The target is a class I cytochrome c from Thiocapsa; the sequence used may represent one domain of the protein. Its site combines helices bearing hydrophobic and acidic side chains with several neighboring loops.

Target sequence: MLAETCHGCHGPNGVSMGPAAPTIAGFDRQYLIRVLQEFREDERESTIMGRIMTGYRPAEIRRMASYFAAQTWASADVQLDRVVVEQGRAIHEHACVECHQDGGRHQDRDTPRIAGQWPIYLLFQLESFRDRPTSIRQPSKMREALEALSDDDLGALAQYYASER

Starting minibinder, 75 residues: SKSEEILEYLVKNAKELDPKVDNWPVYHQLKTIAKAGDIDILEEIAKSFRENGQPALERIAEGVIRTALGLPQPN

Folding the sequences together gives this model.
Amino acid sequence: MLAETCHGCHGPNGVSMGPAAPTIAGFDRQYLIRVLQEFREDERESTIMGRIMTGYRPAEIRRMASYFAAQTWASADVQLDRVVVEQGRAIHEHACVECHQDGGRHQDRDTPRIAGQWPIYLLFQLESFRDRPTSIRQPSKMREALEALSDDDLGALAQYYASER
Amino acid sequence: SKSEEILEYLVKNAKELDPKVDNWPVYHQLKTIAKAGDIDILEEIAKSFRENGQPALERIAEGVIRTALGLPQPN
Repeated sequence: MLAETCHGCHGPNGVSMGPAAPTIAGFDRQYLIRVLQEFREDERESTIMGRIMTGYRPAEIRRMASYFAAQTWASADVQLDRVVVEQGRAIHEHACVECHQDGGRHQDRDTPRIAGQWPIYLLFQLESFRDRPTSIRQPSKMREALEALSDDDLGALAQYYASER
Repeated sequence: SKSEEILEYLVKNAKELDPKVDNWPVYHQLKTIAKAGDIDILEEIAKSFRENGQPALERIAEGVIRTALGLPQPN
């Protein structure tokens, strides 16, 4: 019932049809609660999610998070450039792997799964973290890693993570 | 200009582009326009995608415009 209002952007059961709305099926429940509350309280930069989330009480947010956390992840079905993917892999292994483990499949309350996510979504998020580091909560180590990366580097990272299923 | 060449190509082919295949090539073309500072051309391309039934590509164009202007991503 509550989850059906999310379907238009995030797809049935939270499996997105892309390109810029993320799949959220199977995300860590506590991570989802935190991010949805951040949107609701205008503590996380948004265009529409913040407005949507003001319509929900904390108990409803917890129920939505539980629903999506219980759903099965499905990786984005996109064509990628294998050369660019390998460039992104090198960046991941050098600068990102300590937190985004298992090719980005690892998740916990602080770290979302990014493996198999829509690459344009990942790119826009990477740009936001690099270019507006105080508008989205992130560890200082993540800020430092992204600070040195070019636009091309972010594109390569996005393709690499999208390639990890 | 390069931006105008990209505009002509994307407008001409707007209905036939497939977002699943063309998302990255289109993104790179839009980014080239953004680096040139031609935001008005980006807005024209976004309008063309909307008018030609390409909401996914329009969303990518909006994202590129917002990054160029320092505004929040469409989410």

All structures are computed, and every verdict on binding is a prediction drawn from a modeled interface rather than a measurement. Each mutant is built on and compared with the best design so far, called the reference.

## Mutant 1: position 75

Isoleucine in place of Asn75, the binder's last residue, is predicted to be beneficial. The asparagine forms backbone hydrogen bonds with target Thr47, Ile48 and Met49, whereas isoleucine rests against target Ala21, Pro22 and Met49. Binder Val64, Thr67 and Pro72 also gain packing, although Gln73 loses a hydrogen bond. Covering this nonpolar patch probably outweighs the polar losses, and the mutation is kept.

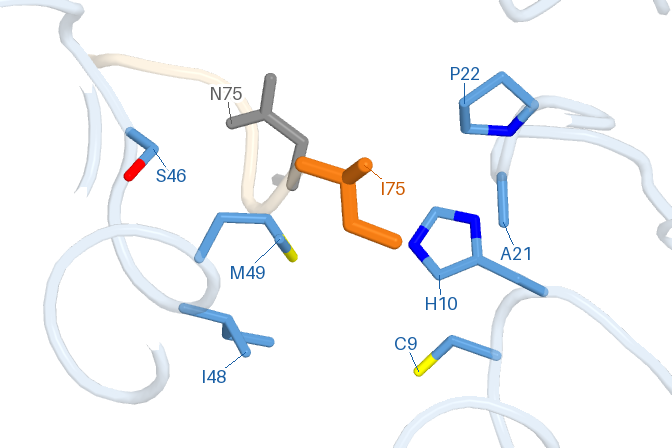
Isoleucine (orange) in place of Asn75 (gray), with target residues including Ala21, Pro22 and Met49 (blue). In every panel, a dashed line is a polar contact in that particular model; only those that persist from model to model count as bonds in the text.

## Mutant 2: position 67

With leucine in place of Thr67 in binder helix 4, predicted affinity decreases. Threonine both touches and hydrogen-bonds to target Glu127. Leucine keeps the contact and reaches target Phe124 but has no hydroxyl to donate, and the salt bridge from binder Lys20 to target Asp77 also disappears. The added packing apparently cannot replace these polar interactions.

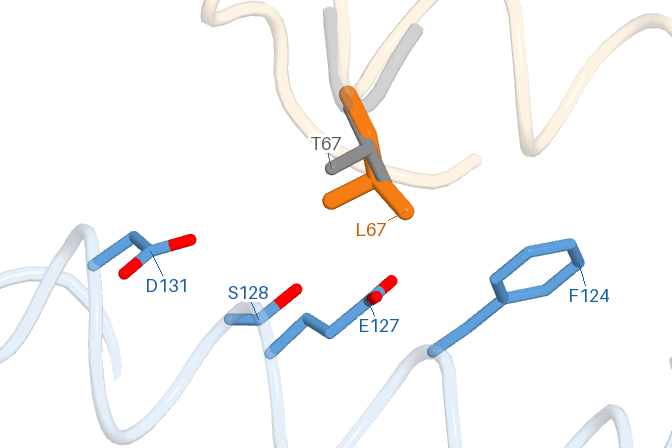
Leucine in place of Thr67, with target Phe124 and Glu127.

## Mutant 3: position 27

Isoleucine in place of Tyr27 in binder helix 2 gives a better predicted binder. Both side chains lie against target Ile120 and Leu123, so the contacts do not explain the gain, although a compact aliphatic group may fit this hydrophobic surface well. Ile27 joins the reference.

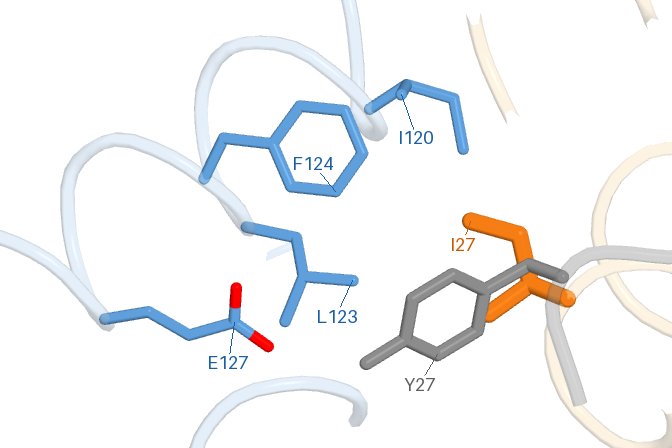
Isoleucine in place of Tyr27, with target Ile120, Leu123, Phe124 and Glu127.

## Mutant 4: positions 27 and 73

Valine in place of Ile27, together with asparagine in place of Gln73 in the binder's tail, is predicted to be deleterious. Valine retains target Ile120 but no longer reaches Leu123. Asparagine still touches target Phe124 but lacks the backbone hydrogen bond to Thr47. Binder Val64 and Pro72 also lose their packing. Shortening either side chain could be responsible.

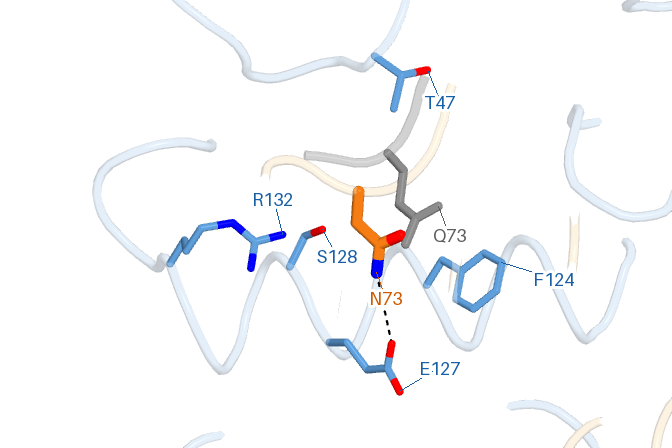
Asparagine in place of Gln73, with target Thr47 and Phe124.

## Mutant 5: position 23

Tyrosine in place of Asn23 in binder helix 2 sharply decreases predicted affinity. The asparagine only grazes target Val78 and Gln79, and the mutant cannot be placed reliably on the target. The large ring may be hard to accommodate in this particular reference, but there are no dependable contacts to confirm that.

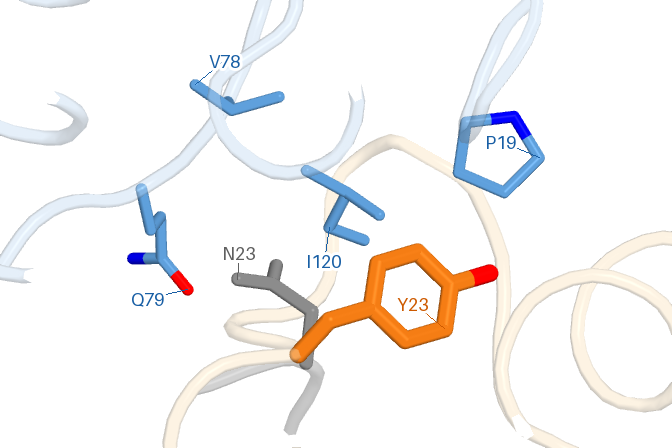
Tyrosine in place of Asn23, with target Val78, Gln79 and Ile120.

## Mutant 6: position 67

Leucine in place of Thr67, now in a binder carrying Ile27, is predicted to be strongly deleterious. No trustworthy bound arrangement emerges. Removal of the hydroxyl that bonds to target Glu127 is again a plausible cause.

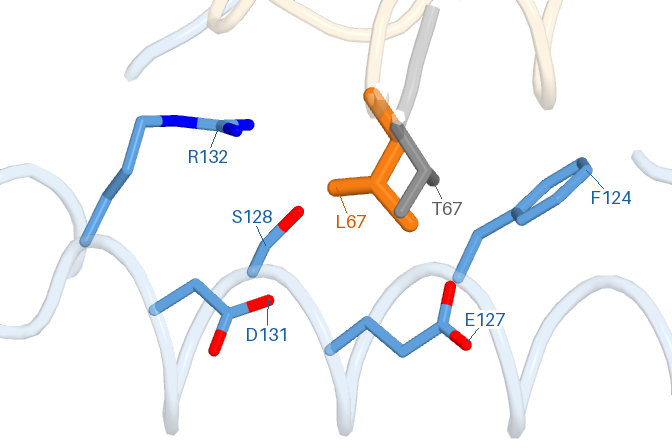
Leucine in place of Thr67, with target Phe124, Glu127 and Arg132.

## Mutant 7: position 75

Tyrosine in place of Ile75 at the binder's C terminus is predicted to be neutral. The ring keeps target Ala21 and Pro22 and exchanges Met49 for Cys9 and Ala20. This patch seems to accept either aliphatic or aromatic packing. The reference retains isoleucine.

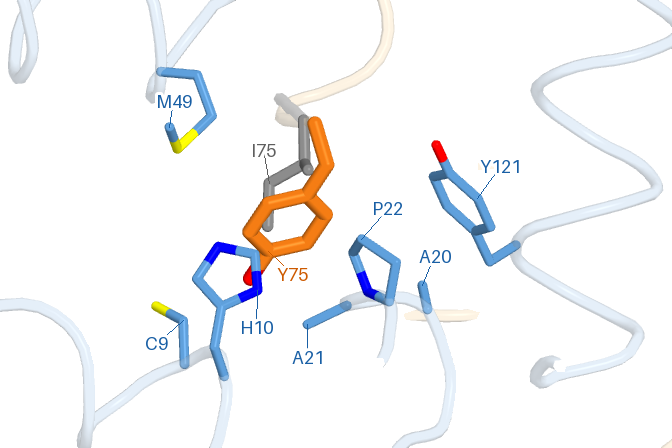
Tyrosine in place of Ile75, with target Cys9, Ala20, Ala21, Pro22 and Met49.

## Mutant 8: position 59

Leucine in place of Arg59 in binder helix 4 yields a poorer predicted binder. Arginine lies against target Pro19, while leucine merely brushes target Phe124. Binder Trp24 loses target Ile120, although binder Asn23 and Gly70 gain contacts. Leucine may be too short to reach the proline's loop.

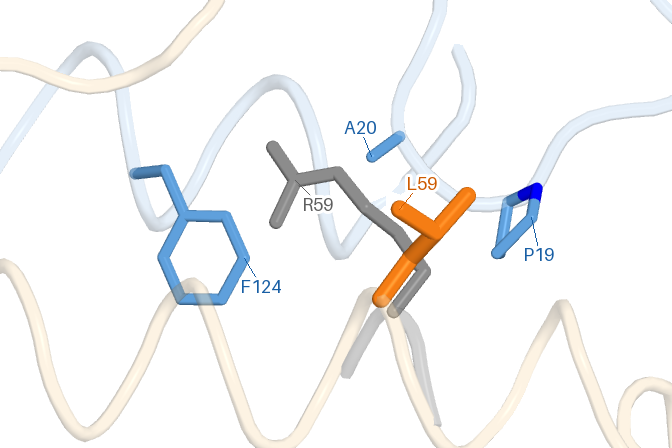
Leucine in place of Arg59, with target Pro19, Ala20 and Phe124.

## Mutant 9: position 20

With serine in place of Lys20, in the loop before binder helix 2, predicted affinity decreases greatly. Lysine forms a salt bridge with target Asp77 and a backbone hydrogen bond with target Gln79. The mutant's position on the target is uncertain, possibly because a short, uncharged side chain cannot preserve that ion pair.

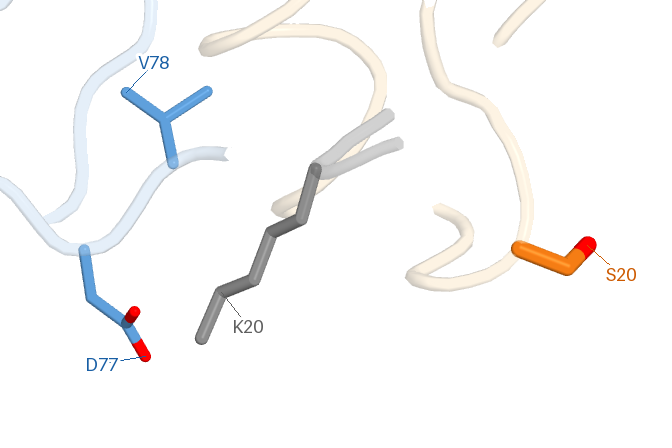
Serine in place of Lys20, superimposed on the reference pose, with target Asp77 and Val78.

## Mutant 10: position 74

Phenylalanine in place of Pro74 in the binder's tail makes a much poorer predicted binder. Proline sits against target Ile48, and its backbone hydrogen-bonds to Ile48 and Met49. Phenylalanine touches only target Thr47, and binder Ile75 loses target Pro22 and Met49. Proline's rigid ring probably holds the tail in register with the target loop.

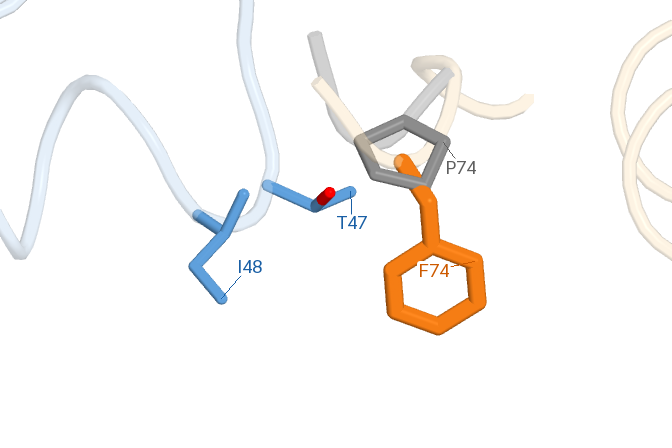
Phenylalanine in place of Pro74, with target Thr47 and Ile48.

## Mutant 11: positions 24 and 67

Lysine in place of Trp24 in binder helix 2, combined with arginine in place of Thr67 in helix 4, is predicted to be highly deleterious. In the reference, tryptophan covers target Ile120, Leu123, Gly155 and Gln159, and threonine bonds to target Glu127. The mutant gives no credible complex. Losing the broad aromatic surface, the hydroxyl or both could account for this.

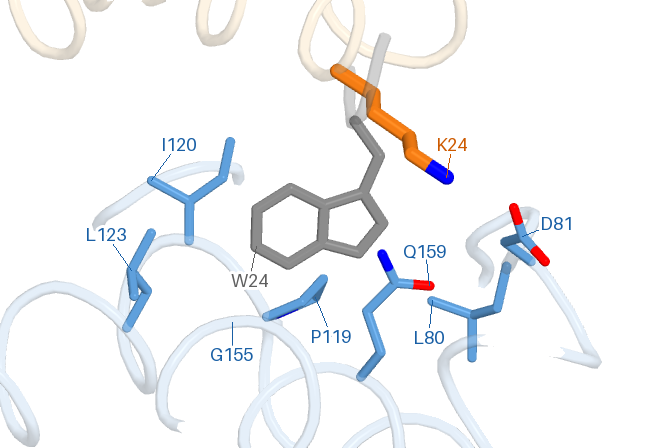
Lysine in place of Trp24, with target Ile120, Leu123, Gly155 and Gln159.

## Mutant 12: positions 66 and 72

With asparagine in place of Arg66 in binder helix 4 and arginine in place of Pro72 in the tail, predicted affinity decreases steeply. Binder Arg66 scarcely meets target Thr47, whereas Pro72 rests on target Glu45 and Ser46. The mutant has no well-defined binding mode. A more flexible tail is one explanation, but neither mutation is tested alone.

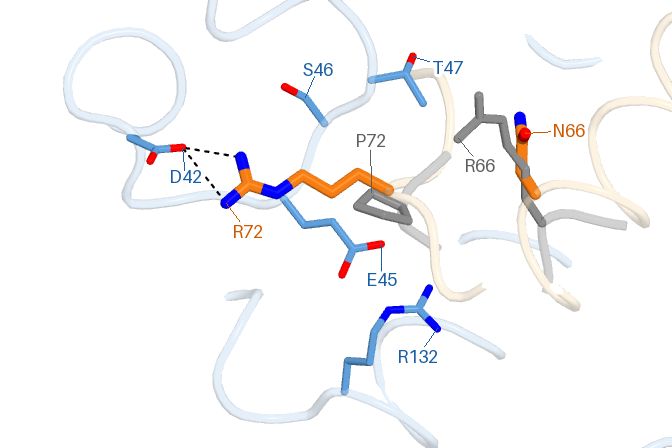
Asparagine in place of Arg66 and arginine in place of Pro72, with target Glu45, Ser46 and Thr47.

## Mutant 13: position 20

Leucine in place of Lys20 in the binder loop produces a far poorer predicted binder. As with serine, the complex cannot be modeled with confidence. That both a small polar and a larger nonpolar residue fare badly suggests that the charge facing target Asp77 matters.

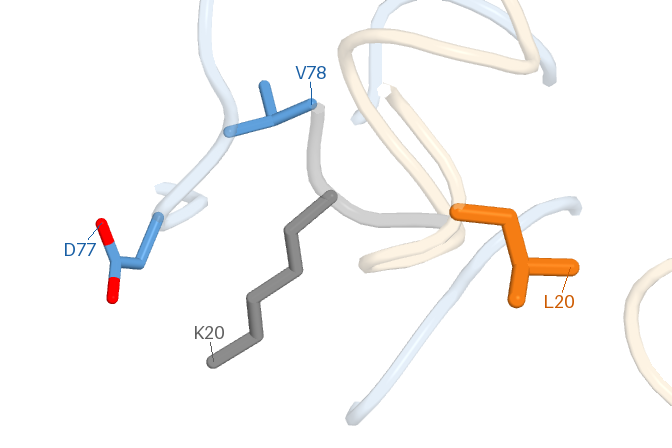
Leucine in place of Lys20, superimposed on the reference pose, with target Asp77 and Val78.

## Mutant 14: position 57

With phenylalanine in place of Leu57 in binder helix 4, predicted affinity increases. Neither residue touches the target consistently, so interface contacts offer no explanation. The ring may improve packing within the binder and steady the helix. Phe57 is carried forward.

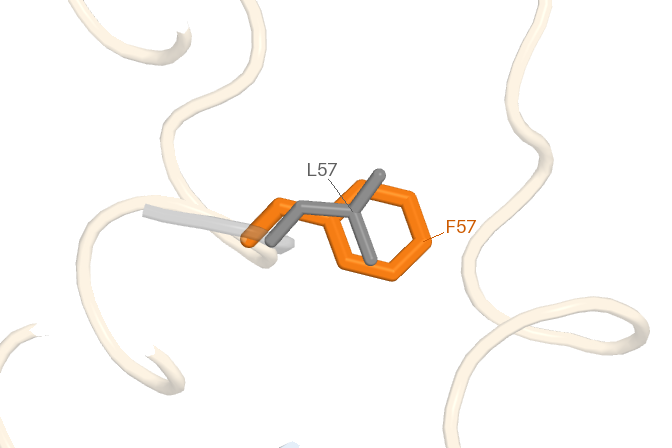
Phenylalanine in place of Leu57, with no target residue near enough to be drawn.

## Mutant 15: position 67

Leucine in place of Thr67, this time alongside binder Phe57, is predicted to be deleterious. Leucine again contacts target Phe124 and Glu127 without the hydrogen bond. A new salt bridge from binder Lys31 to target Asp151 does not rescue the design. The preference for threonine across three references points to the value of its hydroxyl.

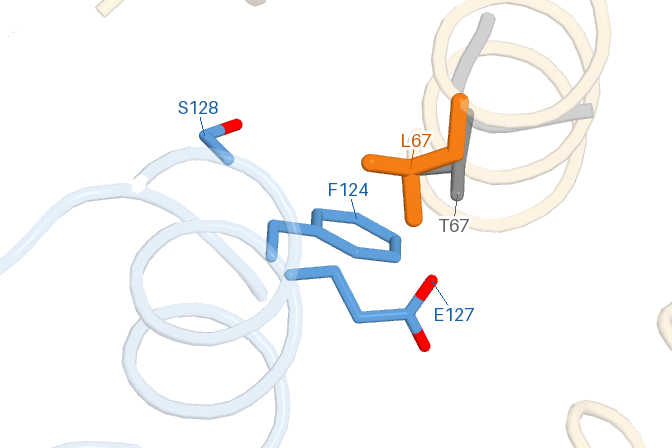
Leucine in place of Thr67, with target Phe124, Glu127 and Ser128.

## Mutant 16: positions 23 and 27

Tyrosine in place of Asn23 and tyrosine in place of Ile27, both in binder helix 2, are together predicted to be strongly beneficial. Where asparagine makes only glancing contact, Tyr23 packs against target Val78, Pro119 and Ile120 and hydrogen-bonds to Gln159 and the Gln79 backbone. Binder Tyr27 keeps target Ile120 and Leu123, gives up Phe124 and bonds to Glu127. Binder Lys31 gains a salt bridge to target Asp151, while binder Trp24 cedes target Pro119 and Ile120.

Tyrosine plausibly suits a hydrophobic patch with a polar rim. Yet Tyr23 alone is strongly disfavored in mutant 5, and Tyr27 trails isoleucine in mutant 3. The rings may cooperate, or depend on binder Phe57, which those earlier designs lack. Both mutations are kept, and neither can be credited separately.

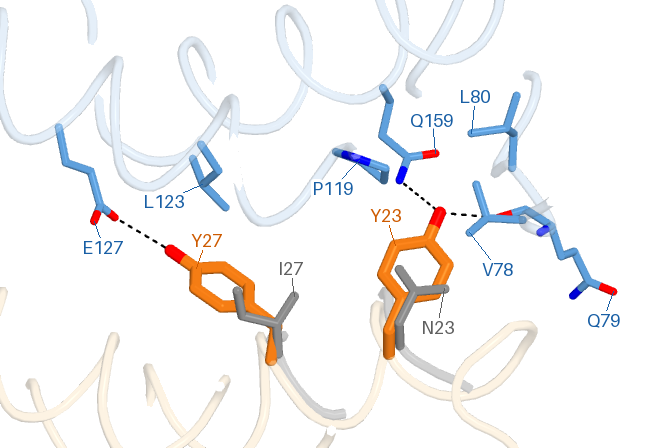
Tyrosines in place of Asn23 and Ile27, with target Val78, Gln79, Pro119, Leu123, Glu127 and Gln159.

## Mutant 17: position 21

Leucine in place of Val21, in the loop before binder helix 2, leaves predicted affinity essentially unchanged. Both residues lean on target Gln79, and the extra carbon finds no new partner. Valine stays.

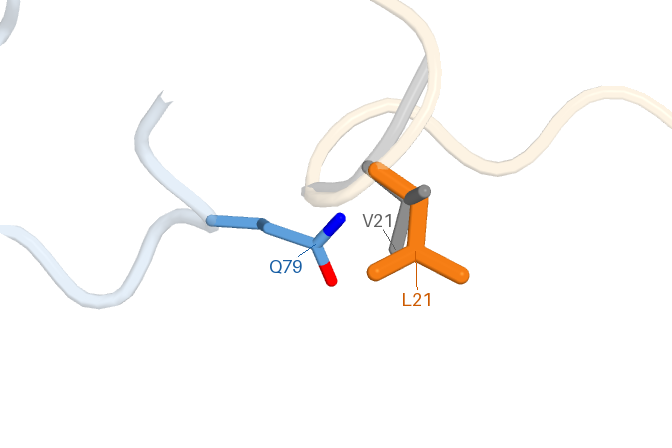
Leucine in place of Val21, with target Gln79.

## Mutant 18: position 63

Methionine in place of Gly63 in binder helix 4 is predicted to be severely deleterious. Glycine hardly reaches target Phe124, while methionine contacts both that ring and target Ala20. Despite some gains elsewhere, binder Val64, Thr67 and Pro72 lose packing against target Phe124, Glu127 and Ser46, respectively. The added bulk may wedge the helix away from the surface.

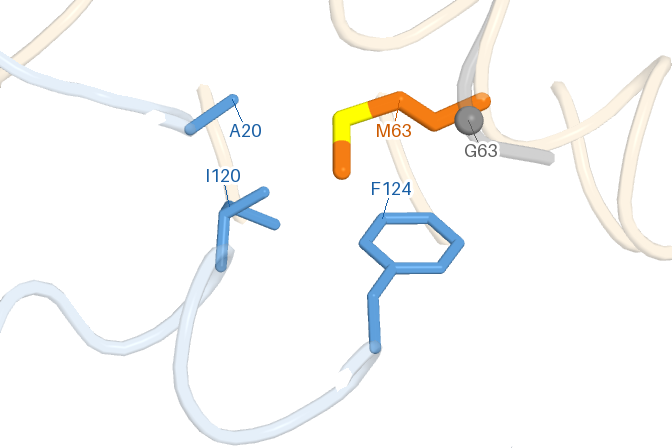
Methionine in place of Gly63, with target Ala20, Ile120 and Phe124.

## Final design and target preferences

Mutant 16 is the best design, a far better predicted binder than the starting one, with a confidently modeled interface. It carries Tyr23, Phe57 and Ile75, and position 27 is back to its original tyrosine.

Final sequence: SKSEEILEYLVKNAKELDPKVDYWPVYHQLKTIAKAGDIDILEEIAKSFRENGQPAFERIAEGVIRTALGLPQPI

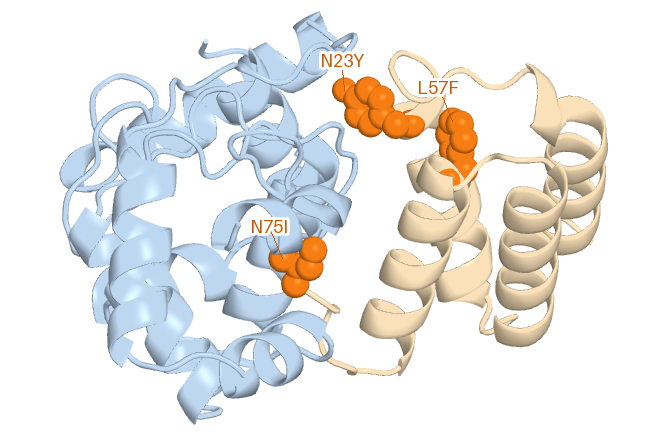
The final complex, with the target pale blue, the binder pale orange and side chains that differ from the start as orange spheres.

The predictions favor a binder that covers the hydrophobic patch of target Pro119, Ile120, Leu123 and Phe124 while pairing with its polar rim. Binder helix 2 does this with aromatic Tyr23, Trp24 and Tyr27, the tyrosines being favored as a pair in the presence of Phe57. Helix 4 contributes aliphatic Ile60 and Val64, plus the long Arg59 beside target Pro19. The acidic groups call for complementary partners: binder Lys20 for target Asp77, binder Lys31 for target Glu127 and Asp151, and the hydroxyl of binder Thr67 for target Glu127. In the binder's tail, the models prefer proline at 74, backbone pairing with target Thr47 to Met49, and an aliphatic or aromatic residue at 75.

The predictions argue against removing the binder's charge at 20, placing leucine at 59 or 67, or adding bulk at 63 or 74. Binder Trp24, Arg66, Pro72 and Gln73 also appear worth retaining, although the evidence for them comes only from double mutants.